# Designing a nanobody against a LytTR family protein

The target is a LytTR family DNA-binding domain-containing protein from Pediococcus pentosaceus.

Target sequence: MRVEIDPNIKEGEVIIRAPEFTKNITEIQELIKRQNATQKVMTFYSGSTEFYLEVGDILFFETEDRQVRAHTENQLYTTHQRLYELEENLPIEFIRISKSCIVNVNKILALTKSCRTA

Starting nanobody, numbered sequentially along the chain: QVQLQESGGGLVQAGDSLRLSCAASGRTDGIVFMGWFRQAPGKEREFVAGILLDSDKTHYADFVKGRFTISRDNVKNTVYLQMNSLKPEDTAVYYCAALSFDSSSSSGSYIVYWGQGTQVTVSS

All structures and binding effects here are computed predictions, and none has been tested by experiment.

## V112A

Swapping the nanobody's V112, in CDR3, for alanine leaves predicted affinity about level. Valine rests against the target's I108 and T112, which the shorter alanine only grazes. New contacts elsewhere may compensate, as the binder's F33 reaches target V105 and its L99 reaches V103. The starting design remains the parent sequence.

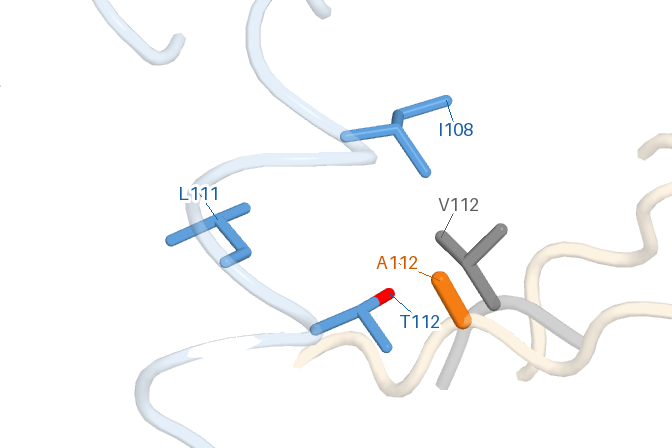
V112A beside target I108, L111 and T112, with the old side chain gray, the new one orange and target residues blue. Here and below, any dashes link polar atoms that lie close in one sampled model; the text counts only contacts that most of the models share.

## L99N, S109T and Y110H

With these CDR3 swaps, predicted affinity falls sharply. In the parent sequence, L99 leans on target I97 and S109 on R116, while Y110 covers I97, C101 and C115 and hydrogen-bonds to S98. The candidate cannot be placed reliably, so its contacts are unknown. Putting more polar side chains at 99 and 110 plausibly weakens the cover over hydrophobic I97. The swaps are dropped.

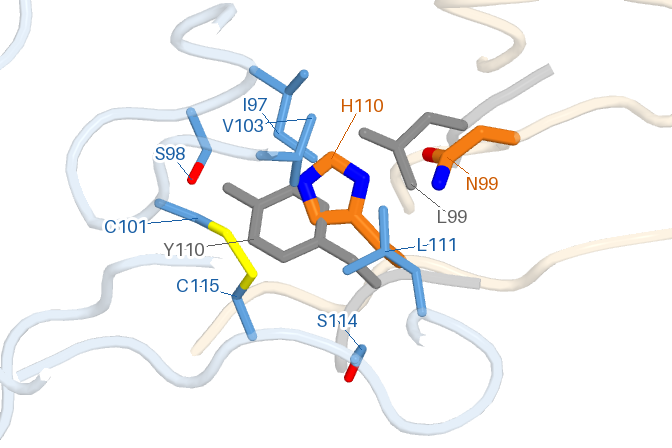
Y110H and L99N near target I97, S98, C101 and C115.

## L99I

Predicted affinity rises when L99 alone becomes isoleucine. The new side chain keeps the contact with target I97, on a strand, and also reaches I108, on a helix. Isoleucine is just as large as leucine but branches closer to the backbone, which seems to suit this hydrophobic space. The binder's L52 loses target I95, but its F33 gains I97 and its W114 hydrogen-bonds to T112. This candidate becomes the parent sequence.

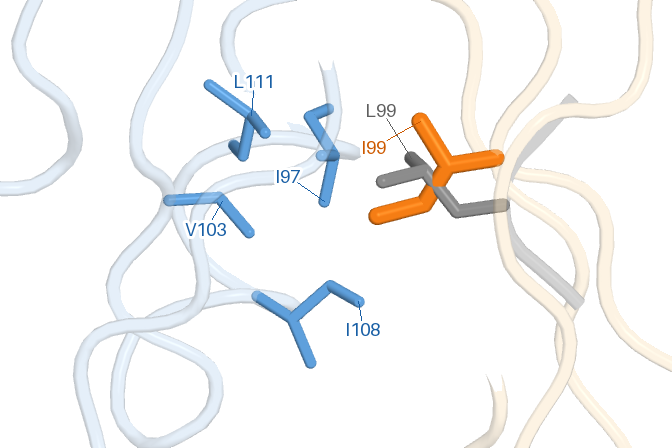
L99I among target I97, V103, I108 and L111.

## L52N, I111F and V112A

This combination makes predicted affinity fall. In CDR2, N52 trades leucine's nonpolar contact with target I97 for a hydrogen bond to that residue's backbone. In CDR3, F111 merely brushes target C115, and A112 exchanges valine's contact with I108 for a backbone hydrogen bond to T112. Framework residues also let go: R45 of target L109, and W114 of its bond to T112. Those losses may outweigh the new bonds, and the parent sequence stays.

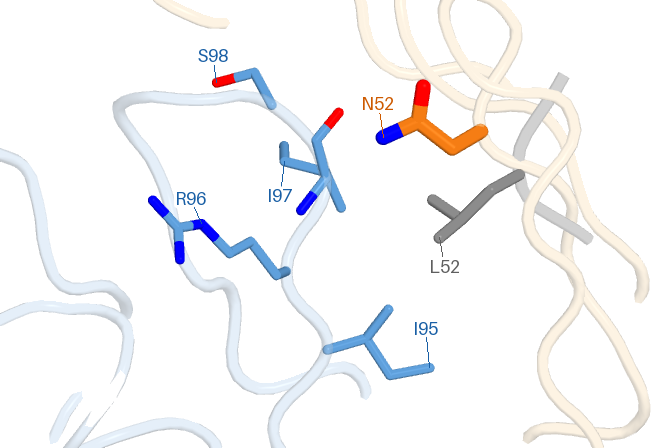
L52N alongside target I95, R96, I97 and S98.

## F33I, L52Y and Y110Q

Predicted affinity falls steeply for this candidate, which yields no trustworthy binding geometry. All the replaced residues touched target I97, with CDR1's F33 also covering I95 and Y110 engaging C101 and S98. Remodeling so much around one hydrophobic residue may be the problem, though no single swap can be blamed. None is kept.

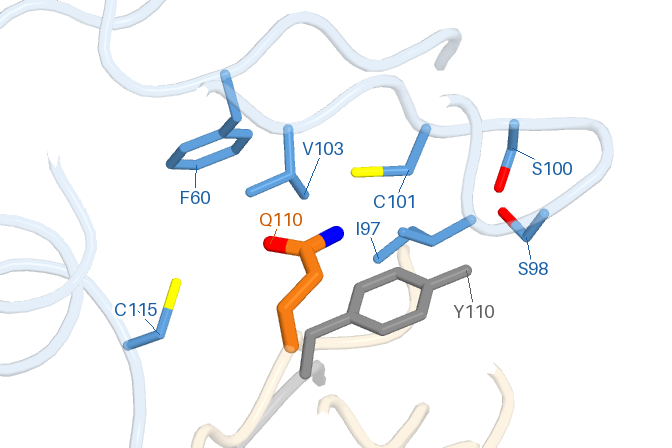
Y110Q near target F60, I97, S98 and C101.

## L52F, H59W and S109T

These swaps bring a large fall in predicted affinity and are discarded. CDR2's L52 and H59 sat against target I97 and I95, respectively, while S109 only skimmed R116 and T117. Bigger rings could crowd CDR2 against the strand, but without a dependable model of the complex that is a guess.

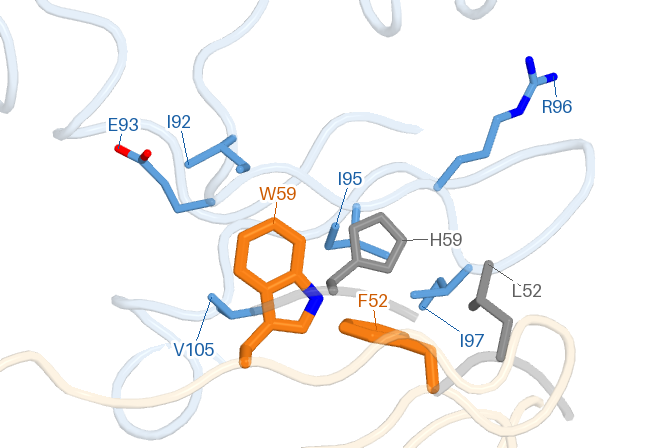
L52F and H59W near target I95, R96 and I97.

## L52N

On its own, L52N barely moves predicted affinity. Leucine's contact with target I97 gives way to a hydrogen bond with the R96 backbone, and the binder's I99 loses touch with I108. An amide is a natural partner for exposed strand backbone, and the trade looks roughly even. The parent sequence is unchanged.

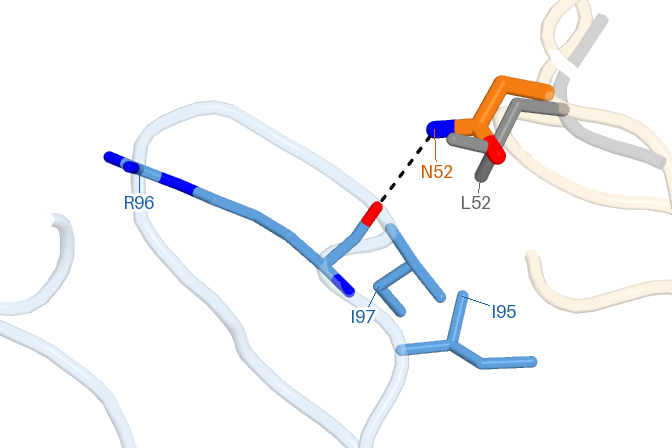
L52N next to target I95, R96 and I97.

## L52N, Y110P and V112A

Together, these swaps make predicted affinity rise. The nanobody settles into a new position, with N52 hydrogen-bonding to the backbone of target R96 and I97. P110 gives up tyrosine's bond to S98 and contact with I97, nestling among F60, C101, V103 and L111. A112 touches target I108 and L111 and pairs backbone to backbone with L111.

Compact proline may let CDR3 lie closer to this hydrophobic patch. The other swaps were each neutral alone, which points toward Y110P, but it may depend on them. All three enter the parent sequence.

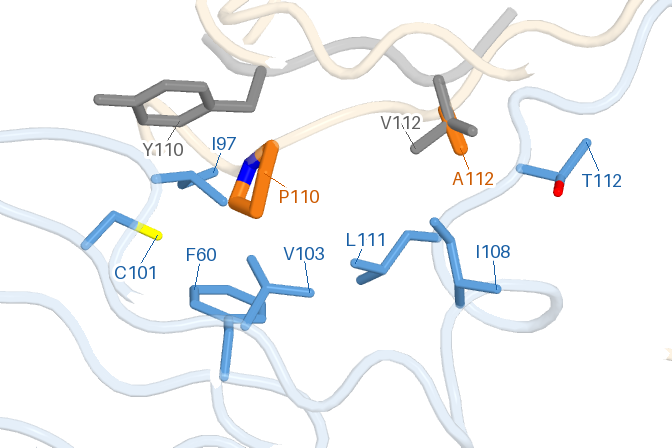
Y110P and V112A by target F60, C101, V103, I108 and L111.

## N52H, I111V and Y113K

Here predicted affinity falls. H52 keeps the hydrogen bond to the target's R96 backbone but not the one to I97. V111 loses isoleucine's contact with target K113, and binder position 113 makes no lasting contact as either tyrosine or lysine. The neighboring A112 comes away from target L111 and bonds to T112 instead. A looser CDR3 is a plausible cause, and the candidate is set aside.

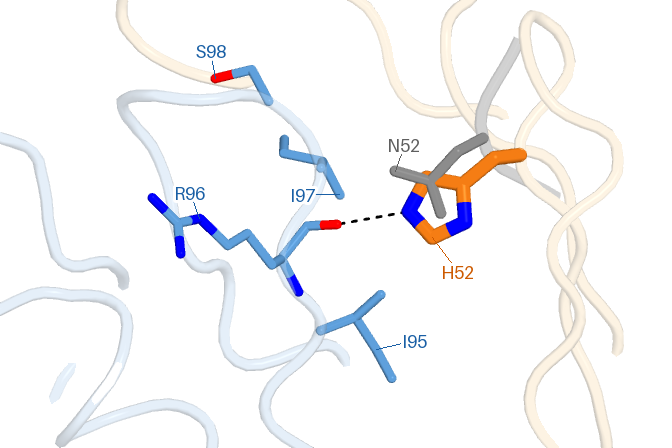
N52H beside target R96, I97 and S98.

## I99V, I111S and Y113N

Shrinking these CDR3 residues makes predicted affinity fall a long way. V99 hardly reaches target I97 and I108, S111 loses target K113, and N113 stays out of contact. The binder repositions, with A112 losing both I108 and its backbone pairing with L111. Too little hydrophobic bulk probably remains to seat the loop, so the parent sequence stands.

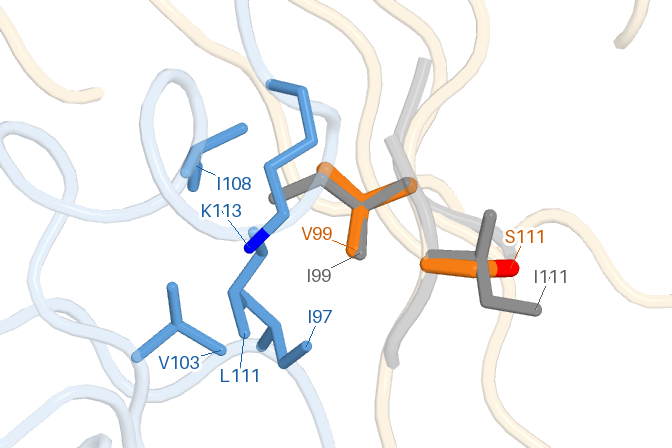
I99V and I111S with target I97, I108 and K113.

## F33Y, N52G and I99P

A steep fall in predicted affinity follows these swaps. Y33 keeps target I95 but trades I97 for V105, and G52 has no side chain to bond with the strand. P99 still touches I97 and I108. As the binder moves, framework F37 and F47 lose target V105 and I95, respectively, and its K57 loses a salt bridge to E87. The damage is too widespread to pin on one swap, and none is retained.

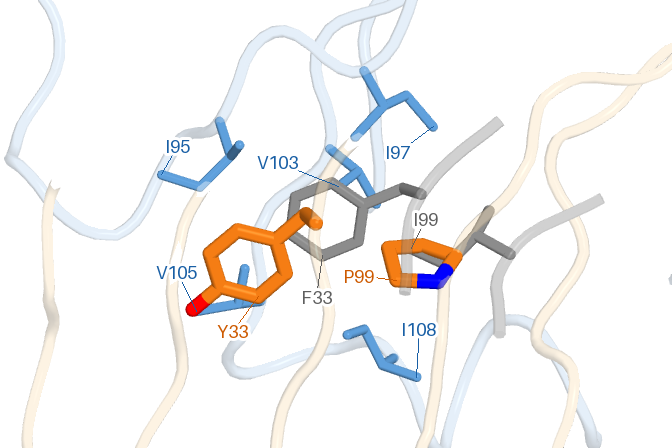
I99P and F33Y near target I95, I97, V105 and I108.

## A112G

Removing just the methyl group of A112 makes predicted affinity fall sharply. Alanine sat against target I108 and L111 and paired with the L111 backbone, whereas glycine only brushes I108, L109 and T112. The binder slides, its F37 moving from target I108 to L109. The methyl likely anchors this stretch, and glycine's flexibility may loosen it further. Alanine stays.

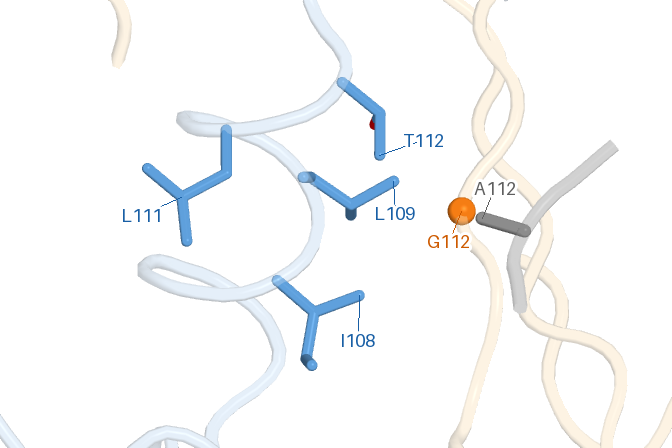
A112G against target I108, L109, L111 and T112.

## I99T

Predicted affinity falls heavily with threonine at 99. Where isoleucine bridged target I97 and I108, threonine makes only glancing contact with I97 and L109. The binder again slides toward L109, and A112 loses its backbone pairing with L111. Threonine is branched like isoleucine but smaller and polar, so branching alone is apparently not enough. Isoleucine is kept.

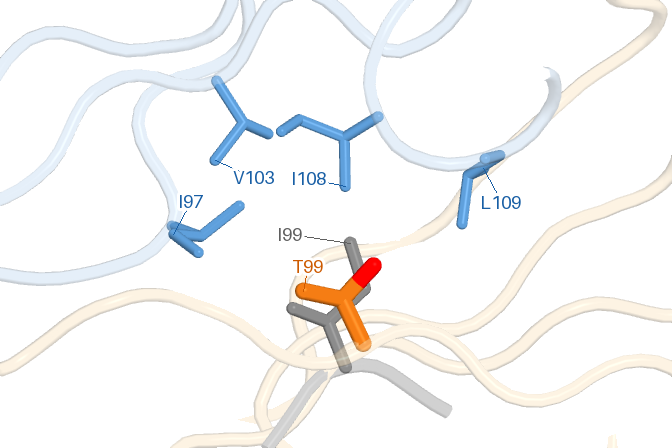
I99T among target I97, V103, I108 and L109.

## S55D, S109G and I111F

For this candidate, predicted affinity rises. The swapped residues' own contacts do little to explain it: D55 in CDR2 stays off the target, G109 skims F60 as serine did, and F111 rests on target K113 as isoleucine did. Their neighbors do gain, with A112 pairing its backbone with that of K113 and the binder's Y113 also settling against that lysine.

Glycine's flexibility or the larger ring may help the loop lie down. I111F also appeared in a losing combination, so it may depend on context. All three swaps join the parent sequence.

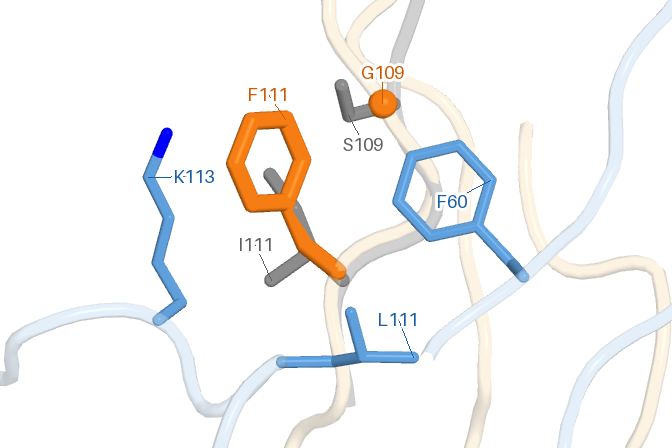
I111F and S109G near target F60, L111 and K113.

## N52Y

The single swap N52Y causes a large fall in predicted affinity. Tyrosine preserves the hydrogen bond to the target's R96 backbone and lies against R96 and I97, but the nanobody is displaced. Its F33 loses target I97, F47 loses I95, and D102 loses a salt bridge to K113. The ring seems to be accommodated at the expense of the wider interface, so asparagine stays.

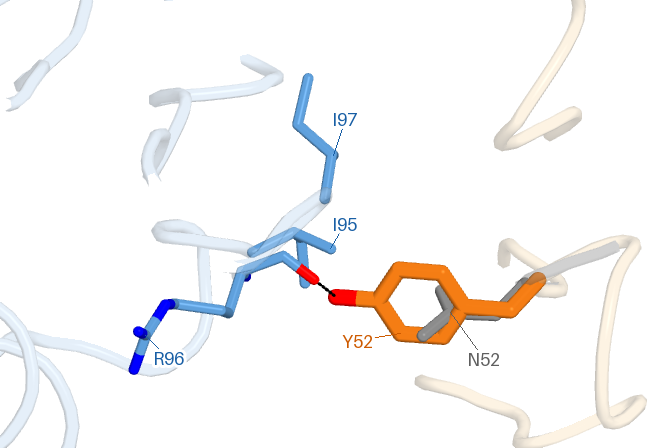
N52Y by target I95, R96 and I97, with the old binder overlaid on the new pose.

## F33L, N52F and F101Y

Predicted affinity falls far below that of the parent sequence, which is retained. In CDR3, Y101 keeps phenylalanine's contact with target C101, adds I97 and S98, and hydrogen-bonds to E62 and S100. But L33 loses I95 and scarcely reaches I97, while F52 touches both yet cannot bond to the R96 backbone. The binder shifts and its salt bridges to E87 and K113 break, probably outweighing tyrosine's gains.

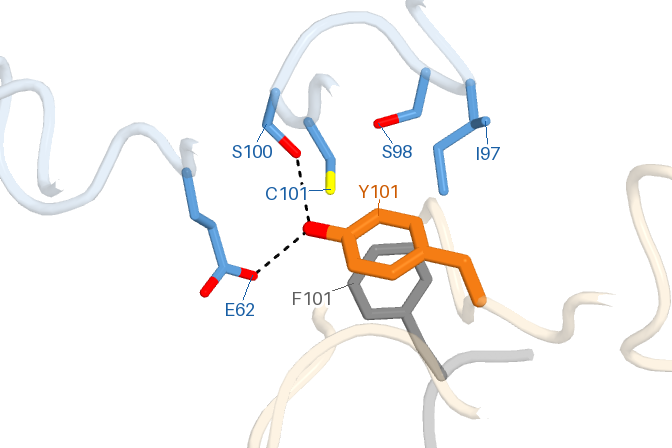
F101Y among target E62, I97, S98, S100 and C101.

## N52L, F111L and A112V

These swaps leave predicted affinity essentially unchanged. L52 touches target I97 without the bond to R96, and L111 of the binder moves from target K113 to C115 and R116. V112 covers target I108, L111 and T112, trading alanine's backbone pairing for a bond to R116. The repositioned binder loses its salt bridges, but the new contacts appear to compensate. The parent sequence stays.

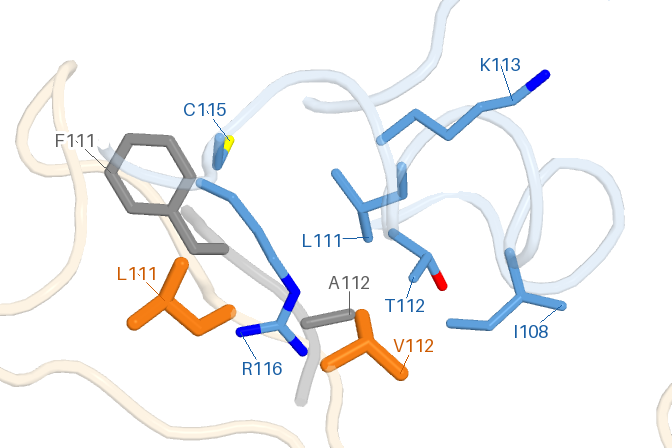
A112V and F111L near target I108, L111, K113, C115 and R116.

## P110L

Replacing P110 with leucine makes predicted affinity fall sharply. Leucine keeps target F60 and C101 and adds L111, yet the binder moves: F33 loses target I95, F101 loses C101, and D102 loses K113. Proline's compact shape and backbone constraint probably matter more than extra hydrophobic surface. The swap is not kept.

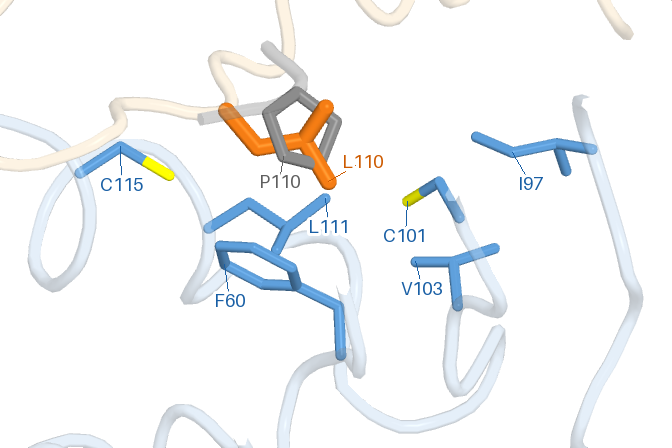
P110L among target F60, C101, V103 and L111.

## What this target wants

The best design carries L52N, S55D, L99I, S109G, Y110P, I111F and V112A. Its modeled interface is confident, and its predicted affinity is far above that of the start.

Final sequence: QVQLQESGGGLVQAGDSLRLSCAASGRTDGIVFMGWFRQAPGKEREFVAGINLDDDKTHYADFVKGRFTISRDNVKNTVYLQMNSLKPEDTAVYYCAAISFDSSSSSGGPFAYWGQGTQVTVSS

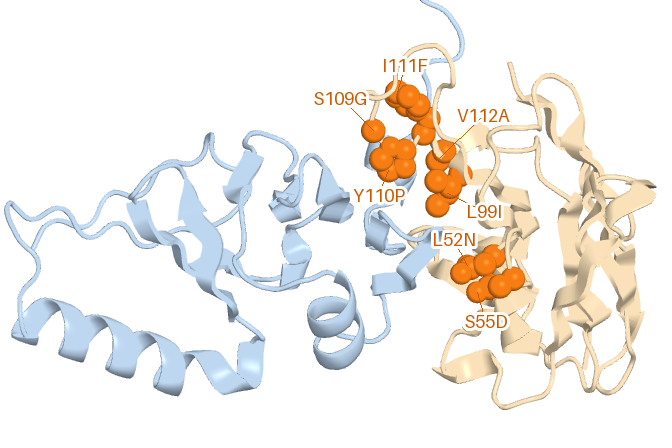
The final complex, with the target pale blue, the binder pale orange and side chains that differ from the start as orange spheres.

The predictions favor a broad hydrophobic face over the target's I95, I97, V105 and I108, supplied by the binder's F33, framework F37, F47 and W114, and especially I99. Isoleucine bridges strand and helix there, and every candidate with a smaller or more polar residue at 99 fares much worse.

In CDR3, the models prefer compact proline at 110 against target F60 and C101, and a small nonpolar side chain at 112, where alanine allows backbone pairing with target L111 and K113. Valine is tolerated at 112, but glycine is costly. Binder F111 and Y113 cover target K113, while salt bridges from K57 to target E87 and from D102 to K113 complete the interface.

At binder position 52, the predictions favor medium size: asparagine to bond with the strand backbone, or leucine to touch I97. They argue against aromatic rings there, against leucine at 110, and against swaps that gain a local contact while pushing the rest of the nanobody out of place.